# Minibinder mutations against a Natrinema DUF7344 protein

The target is a DUF7344 domain-containing protein from Natrinema.

Target sequence: MTHQDGASSEAQPVIDRSLAALSDPYRRSVCRYAMRTQTTRLDHAEIADYIVDRASPADDLDRRTVATELRHLHLPKLEDAGLLEYERDSGVVHADRERIADRLERLRATIAELQDVSIDR

Starting binder: SISEAARRFEELFREFRRLKEEGGDESEEAIEEVKKRFDEFASSLASSGESSSLAAALPDIYSLLMLAFS

Co-folded model of the target and the binder:
Amino acid sequence: MTHQDGASSEAQPVIDRSLAALSDPYRRSVCRYAMRTQTTRLDHAEIADYIVDRASPADDLDRRTVATELRHLHLPKLEDAGLLEYERDSGVVHADRERIADRLERLRATIAELQDVSIDR
Amino acid sequence: SISEAARRFEELFREFRRLKEEGGDESEEAIEEVKKRFDEFASSLASSGESSSLAAALPDIYSLLMLAFS
């Protein structure tokens, strides 16, 4: 009787949460902003501005709506996935470029495994 | 197919990493050419109407990886 398929099973939930967190283009934009800035301490309003400023005019994004979704949906989901820390009361985001890069490398390896693609890790 | 897209992005990313590890004066122009080819392929994939969430995320995942090595 097999117990569990077990040795990598703890790593898989982290990968699954990271993949789910990065399934949304706004959440990917949060990570992009965090990796482009020189500081690790960010404000949710700056992130909202970044998203709106990169958007096509045809998207007709409302900055207040984007900021609200960041606060209540996207930043909490990214924090739950362990990609950043979010101080809800202040709107401050703490992001570590190396942690985000490490998670992206793990996702790359998982994608290669699932898509039968050889990678160099 | 998504396997073909992943293979193509992987090739581009490996070339990017190789150039970043080499360094040097001529590497910067070659790096920009790889980024250009990346952007062209990502745009062609988006125009094809591929709608799976993995296919939509794949260009950004590799773009973020390249940014991490910049």

All structures and outcomes here were predicted rather than measured, so real binding may differ.

## Trial 1: F13Y/A57F

F13Y/A57F gave stronger predicted binding than the starting design and became the running best. In binder helix 3, Ala57 had touched only the target's Arg28, whereas Phe57 also reached Leu19 and Leu22. In helix 1, Tyr13 kept the old phenylalanine's contact with target Arg108 and added a hydrogen bond to Glu105. Either the extra hydrophobic burial or the new hydroxyl could explain the gain.

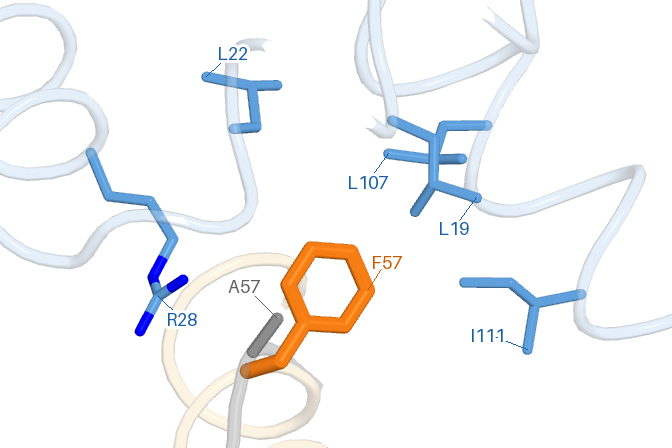
A57F near target Leu19, Leu22, Arg28 and Ile111, with the old side chain gray, the new one orange and the target's residues blue. Dashes in these pictures mark polar contacts in a single prediction; the text counts only contacts that most of the models share.

## Trial 2: A6N/L58Y

A6N/L58Y scored below the running best. Binder Asn6 added a hydrogen bond to target Gln115, which Ala6 had simply rested against, and Tyr58 met target Ile111 as Leu58 had. These contacts do not explain the drop, though an exposed hydrogen bond often gains little over one to water.

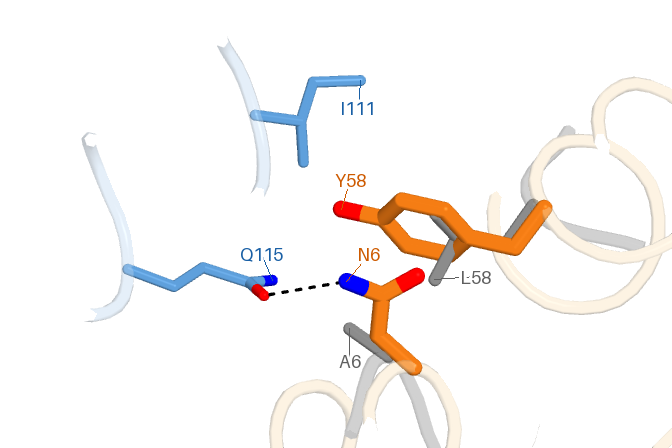
A6N and L58Y with target Ile111 and Gln115.

## Trial 3: R7Y/D60N

With R7Y/D60N, predicted binding was much weaker. Binder Asp60 had formed salt bridges with target Arg28 and Arg32, while neutral Asn60 only touched and hydrogen-bonded to Arg28. In helix 1, Tyr7 lost Arg7's contact with target Ile119. Removing a negative charge beside two arginines seemed the likelier cause.

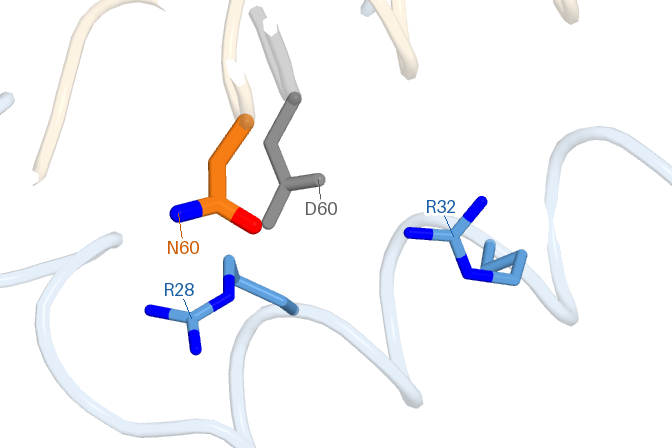
D60N with target Arg28 and Arg32.

## Trial 4: D60E/A68L

The calculation strongly disfavored D60E/A68L. Binder Glu60 kept the charge but paired only with target Arg28, suggesting that aspartate's shorter reach suited the arginine pair better. Leu68 retained Ala68's contact with target Met35, reached Ala101 and made a backbone hydrogen bond to Arg97. Its added bulk may also have carried a cost.

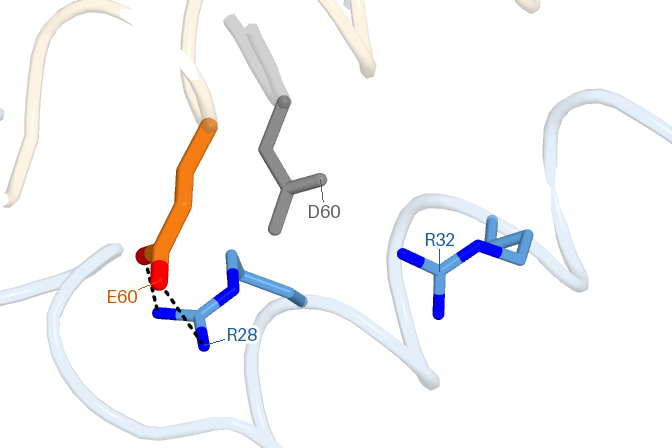
D60E with target Arg28 and Arg32.

## Trial 5: E29R/L67I

E29R/L67I scored about level with the running best, which stayed in place. Binder position 29, in helix 2, had no lasting target contact with either charge. Ile67 lay against target Met35 and Arg36 as Leu67 had, adding contact with Arg32 and a backbone hydrogen bond to Arg97, for no net benefit.

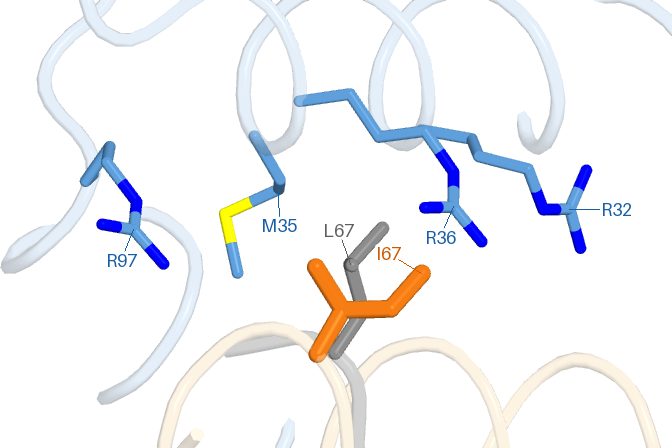
L67I with target Arg32, Met35, Arg36 and Arg97.

## Trial 6: A6W/R17I

A6W/R17I was a poorer predicted binder. Binder Trp6 covered target Ile111 and Ala112 as well as Ala6's partner, Gln115, while Ile17 gave up Arg17's faint contact with Glu105. However, binder Leu58, Ile61 and Leu64 lost contact with target Ile111, Leu104 and Cys31, respectively. The large indole may have disturbed the seating of helix 3.

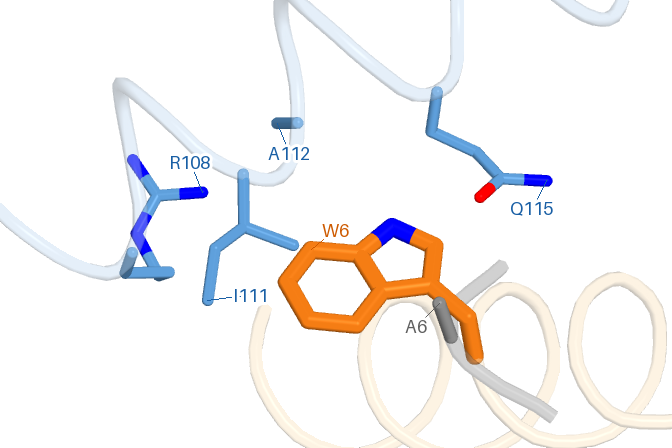
A6W with target Arg108, Ile111, Ala112 and Gln115.

## Trial 7: E10V/A56L

E10V/A56L was expected to hurt binding badly. Binder Glu10 had formed a salt bridge with target Arg108, but Val10 merely brushed Gln115. Position 56 only grazed target Arg28 as either alanine or leucine, so the lost charge pair was the more plausible cause.

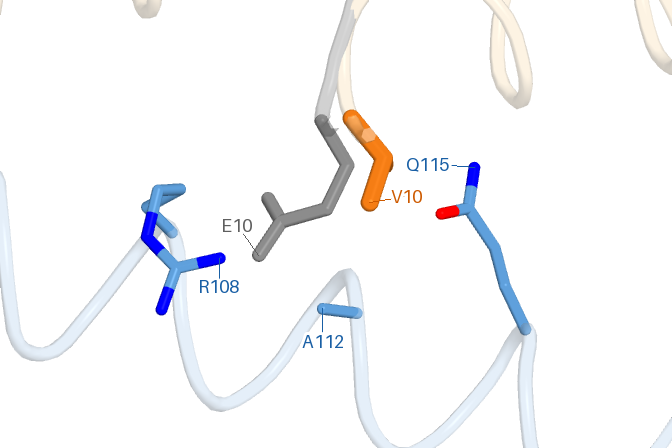
E10V with target Arg108, Ala112 and Gln115.

## Trial 8: A6L/I31A

The calculation favored A6L/I31A, and both mutations joined F13Y/A57F in the running best. Binder Leu6 kept Ala6's contact with target Gln115 and extended to Ile111, without the helix 3 losses seen with tryptophan. A medium-sized hydrophobe probably fitted this spot well. Binder position 31, in helix 2, stayed off the interface, although an indirect effect remained possible.

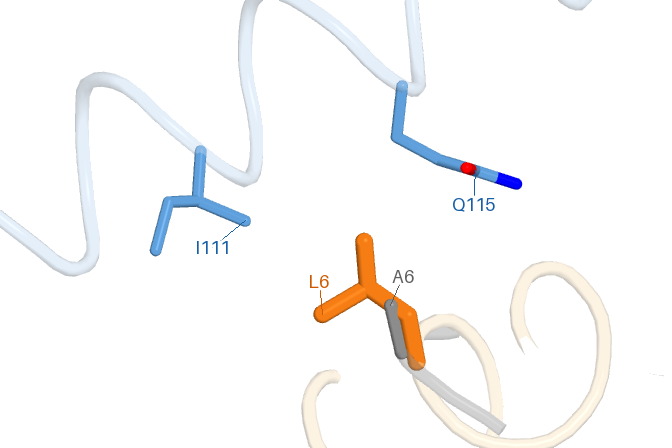
A6L with target Ile111 and Gln115.

## Trial 9: L6G/E10I

L6G/E10I scored far below the new running best. Binder Gly6 lost Leu6's contact with target Ile111 and hardly reached Gln115; glycine also tends to destabilize helices. Ile10 still touched target Ala112 but could not replace Glu10's salt bridge to Arg108. Both changes could have contributed.

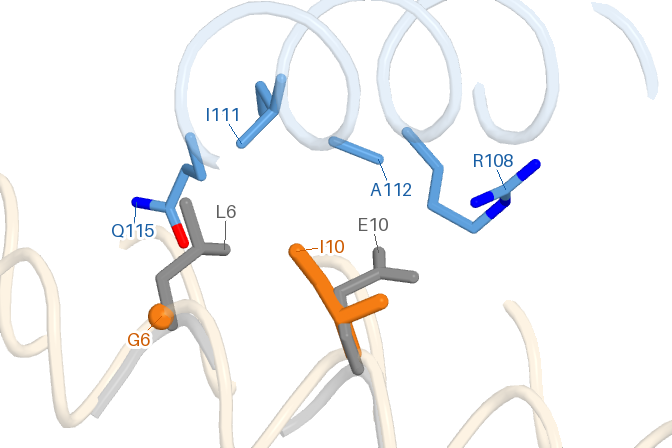
L6G and E10I with target Arg108, Ile111, Ala112 and Gln115.

## Trial 10: R14Q/L67I

R14Q/L67I left predicted binding essentially unchanged and was not kept. Binder Gln14 removed the positive charge that Arg14 had held near target Arg108, so that repulsion was perhaps minor. Ile67 again touched target Arg32, Met35 and Arg36, this time without the backbone hydrogen bond to Arg97 that Leu67 now made.

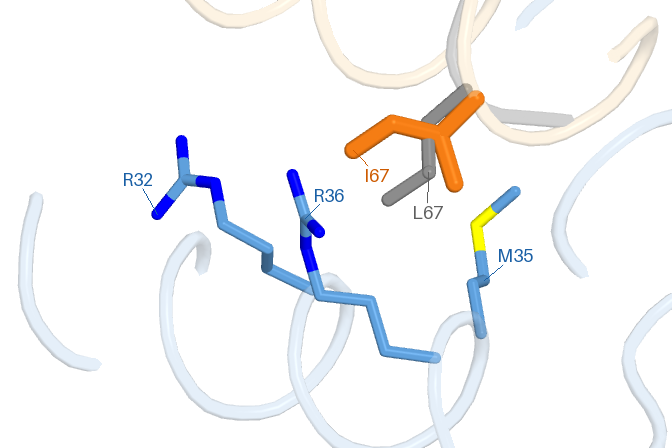
L67I with target Arg32, Met35 and Arg36.

## Trial 11: Y13T/L65R

Predicted binding was far weaker with Y13T/L65R, and the binder shifted on the target. Short Thr13 lost Tyr13's interactions with target Glu105 and Arg108. Binder Leu65 had nestled against target Leu104, Glu105 and Arg108. Arg65 gained a salt bridge to Glu105, but left Leu104 and placed a positive charge beside Arg108, apparently a poor trade.

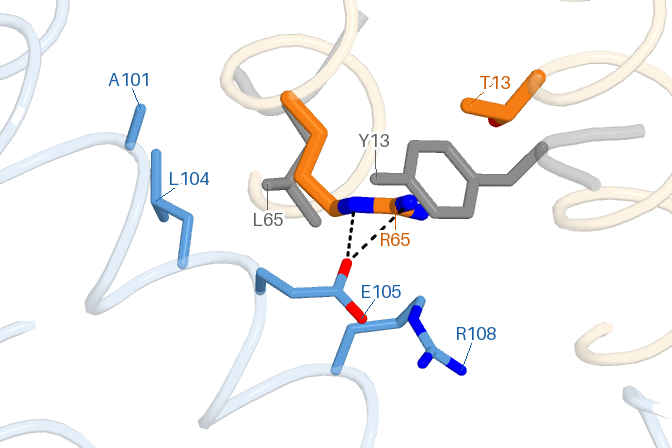
Y13T and L65R with target Ala101, Leu104, Glu105 and Arg108.

## Trial 12: R7S/Y62D

R7S/Y62D was a much poorer predicted binder. Position 7 of the binder stayed marginal, with serine skimming target Ile119 much as arginine had. Tyr62 had leaned on target Arg108, and Asp62 formed a salt bridge with it. Meanwhile, binder Glu10 lost its own bridge to Arg108, Tyr13 its hydrogen bond to Glu105, and Leu6 its contact with Gln115. The new acid may have competed for the arginine.

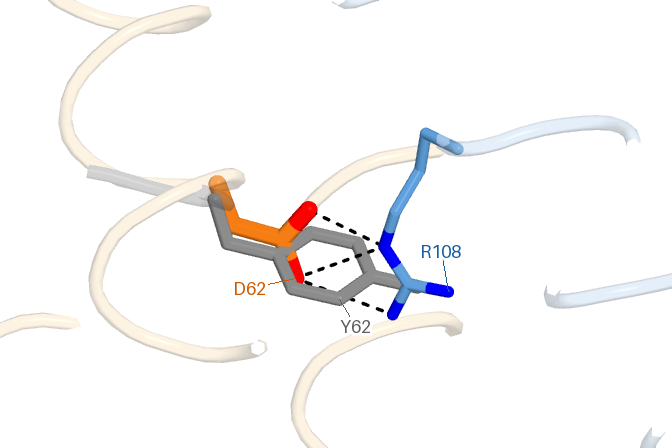
Y62D with target Arg108.

## Trial 13: R7N/D60N

R7N/D60N was heavily disfavored by the calculation. Binder Asn7 touched target Val117, whereas Arg7 had only skirted Gln115 and Ile119. Asn60 still contacted target Arg28 but lost both of Asp60's salt bridges. The resemblance to trial 3 pointed to the missing charge, although Arg7 was replaced both times.

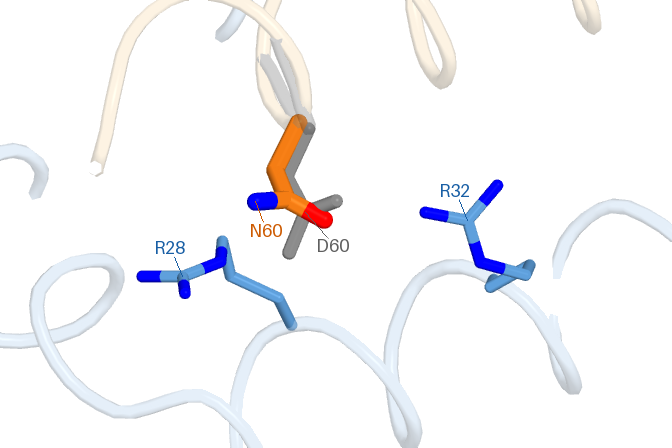
D60N with target Arg28 and Arg32.

## Trial 14: E10Y/L64T

E10Y/L64T fell well below the running best in the prediction. Binder Tyr10 scarcely reached target Arg108, losing Glu10's salt bridge and its contact with Ala112. Leu64 had sat against target Cys31, Arg32 and Leu104, and Thr64 exchanged Cys31 for Met35. Smaller, more polar threonine may have filled this largely hydrophobic site less well.

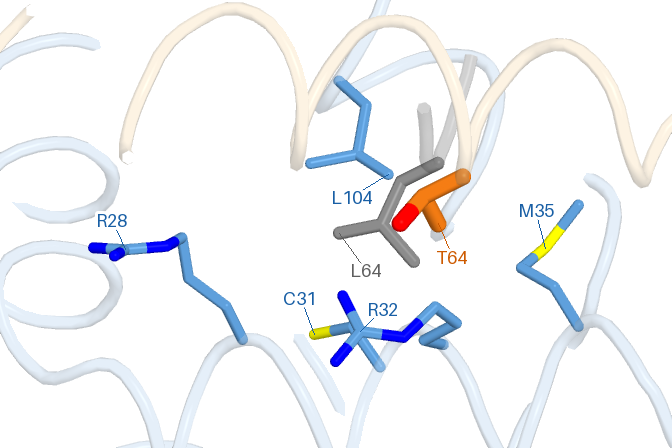
L64T with target Cys31, Arg32, Met35 and Leu104.

## Trial 15: E10Q/F57Y

E10Q/F57Y was expected to hurt considerably. Binder Gln10, similar in size to glutamate but neutral, lost the salt bridge to target Arg108, again implicating charge. Tyr57 kept Phe57's contacts with target Leu19, Leu22 and Arg28, added Ser23 and hydrogen-bonded to the Leu19 backbone, but lost Ile111. Its own effect could not be separated from that of Gln10.

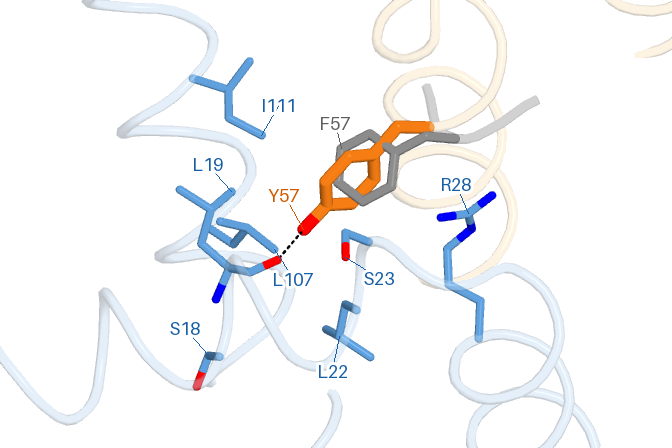
F57Y with target Leu19, Leu22, Ser23, Arg28 and Ile111.

## Trial 16: L65R/A68L

L65R/A68L weakened predicted binding drastically. The binder could not be placed reliably, so nothing could be said about what replaced Leu65's contacts with target Leu104, Glu105 and Arg108, or Ala68's with Met35. Each mutation had already appeared in a strongly disfavored pair, and either or both could have been responsible.

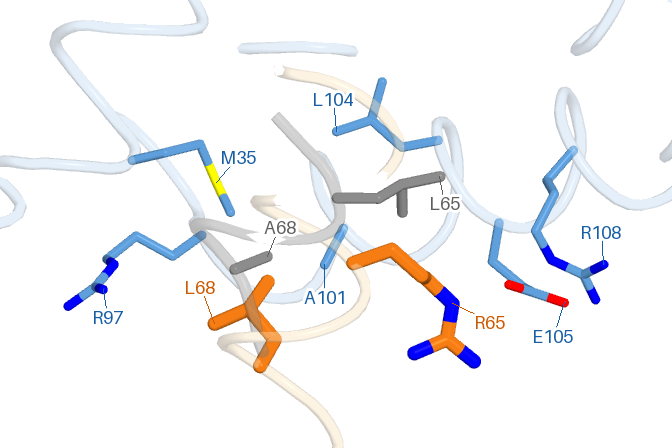
L65R and A68L with target Met35, Leu104, Glu105 and Arg108.

## Trial 17: F57A/I61V

F57A/I61V scored far below the running best. Binder Ala57 retained only target Arg28, giving up Phe57's contacts with Leu19, Leu22 and Ile111. Val61 lightly touched target Leu104 and Leu107, but no longer grazed Leu22 and Arg28 as Ile61 had. Both mutations removed hydrophobic bulk, and the phenyl ring was probably the greater loss.

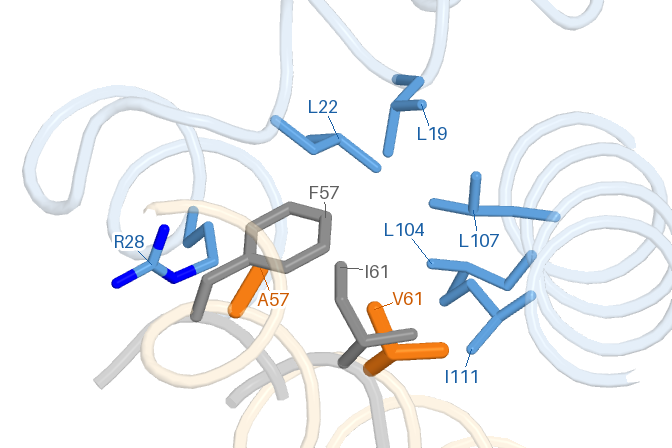
F57A and I61V with target Leu19, Leu22, Arg28, Leu104, Leu107 and Ile111.

## What the predictions favor

The overall best design came from trial 8 and carried A6L/F13Y/I31A/A57F. Its predicted binding was far stronger than that of the starting design, with a confidently modelled interface.

Final binder: SISEALRRFEELYREFRRLKEEGGDESEEAAEEVKKRFDEFASSLASSGESSSLAAFLPDIYSLLMLAFS

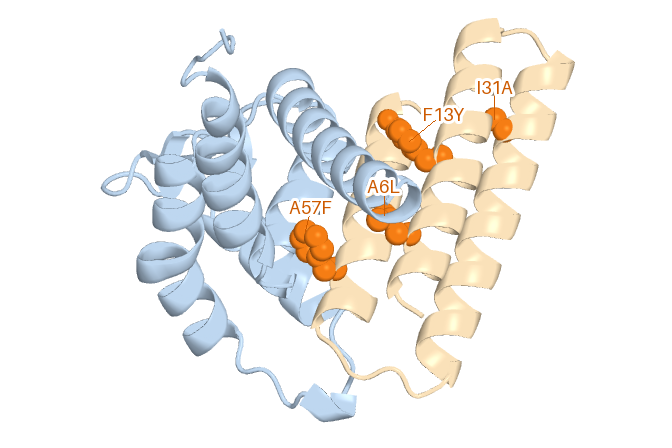
The final complex, with the target pale blue, the binder pale orange and side chains that differ from the start as orange spheres.

Because mutations came in pairs, the preferences at single positions are inferences. The predictions favored hydrophobic packing flanked by precisely placed acids. On binder helix 3, that meant phenylalanine at 57 against target Leu19, Leu22 and Ile111, leucines at 64 and 65 around Leu104, and aspartate at 60 between Arg28 and Arg32. On helix 1, it meant leucine at 6 against target Ile111, glutamate at 10 for Arg108, and tyrosine at 13 for Glu105. Binder position 67 tolerated leucine or isoleucine, and the changes tried at 14 and 29 appeared neutral.

The calculations argued against neutralizing binder Glu10 or Asp60, lengthening Asp60, or shrinking Tyr13, Phe57 or Leu64. Designs with glycine, asparagine or tryptophan at 6, aspartate at 62, arginine at 65 or leucine at 68 were also disfavored. A new hydrogen bond or salt bridge generally did not pay when established contacts were lost along with it.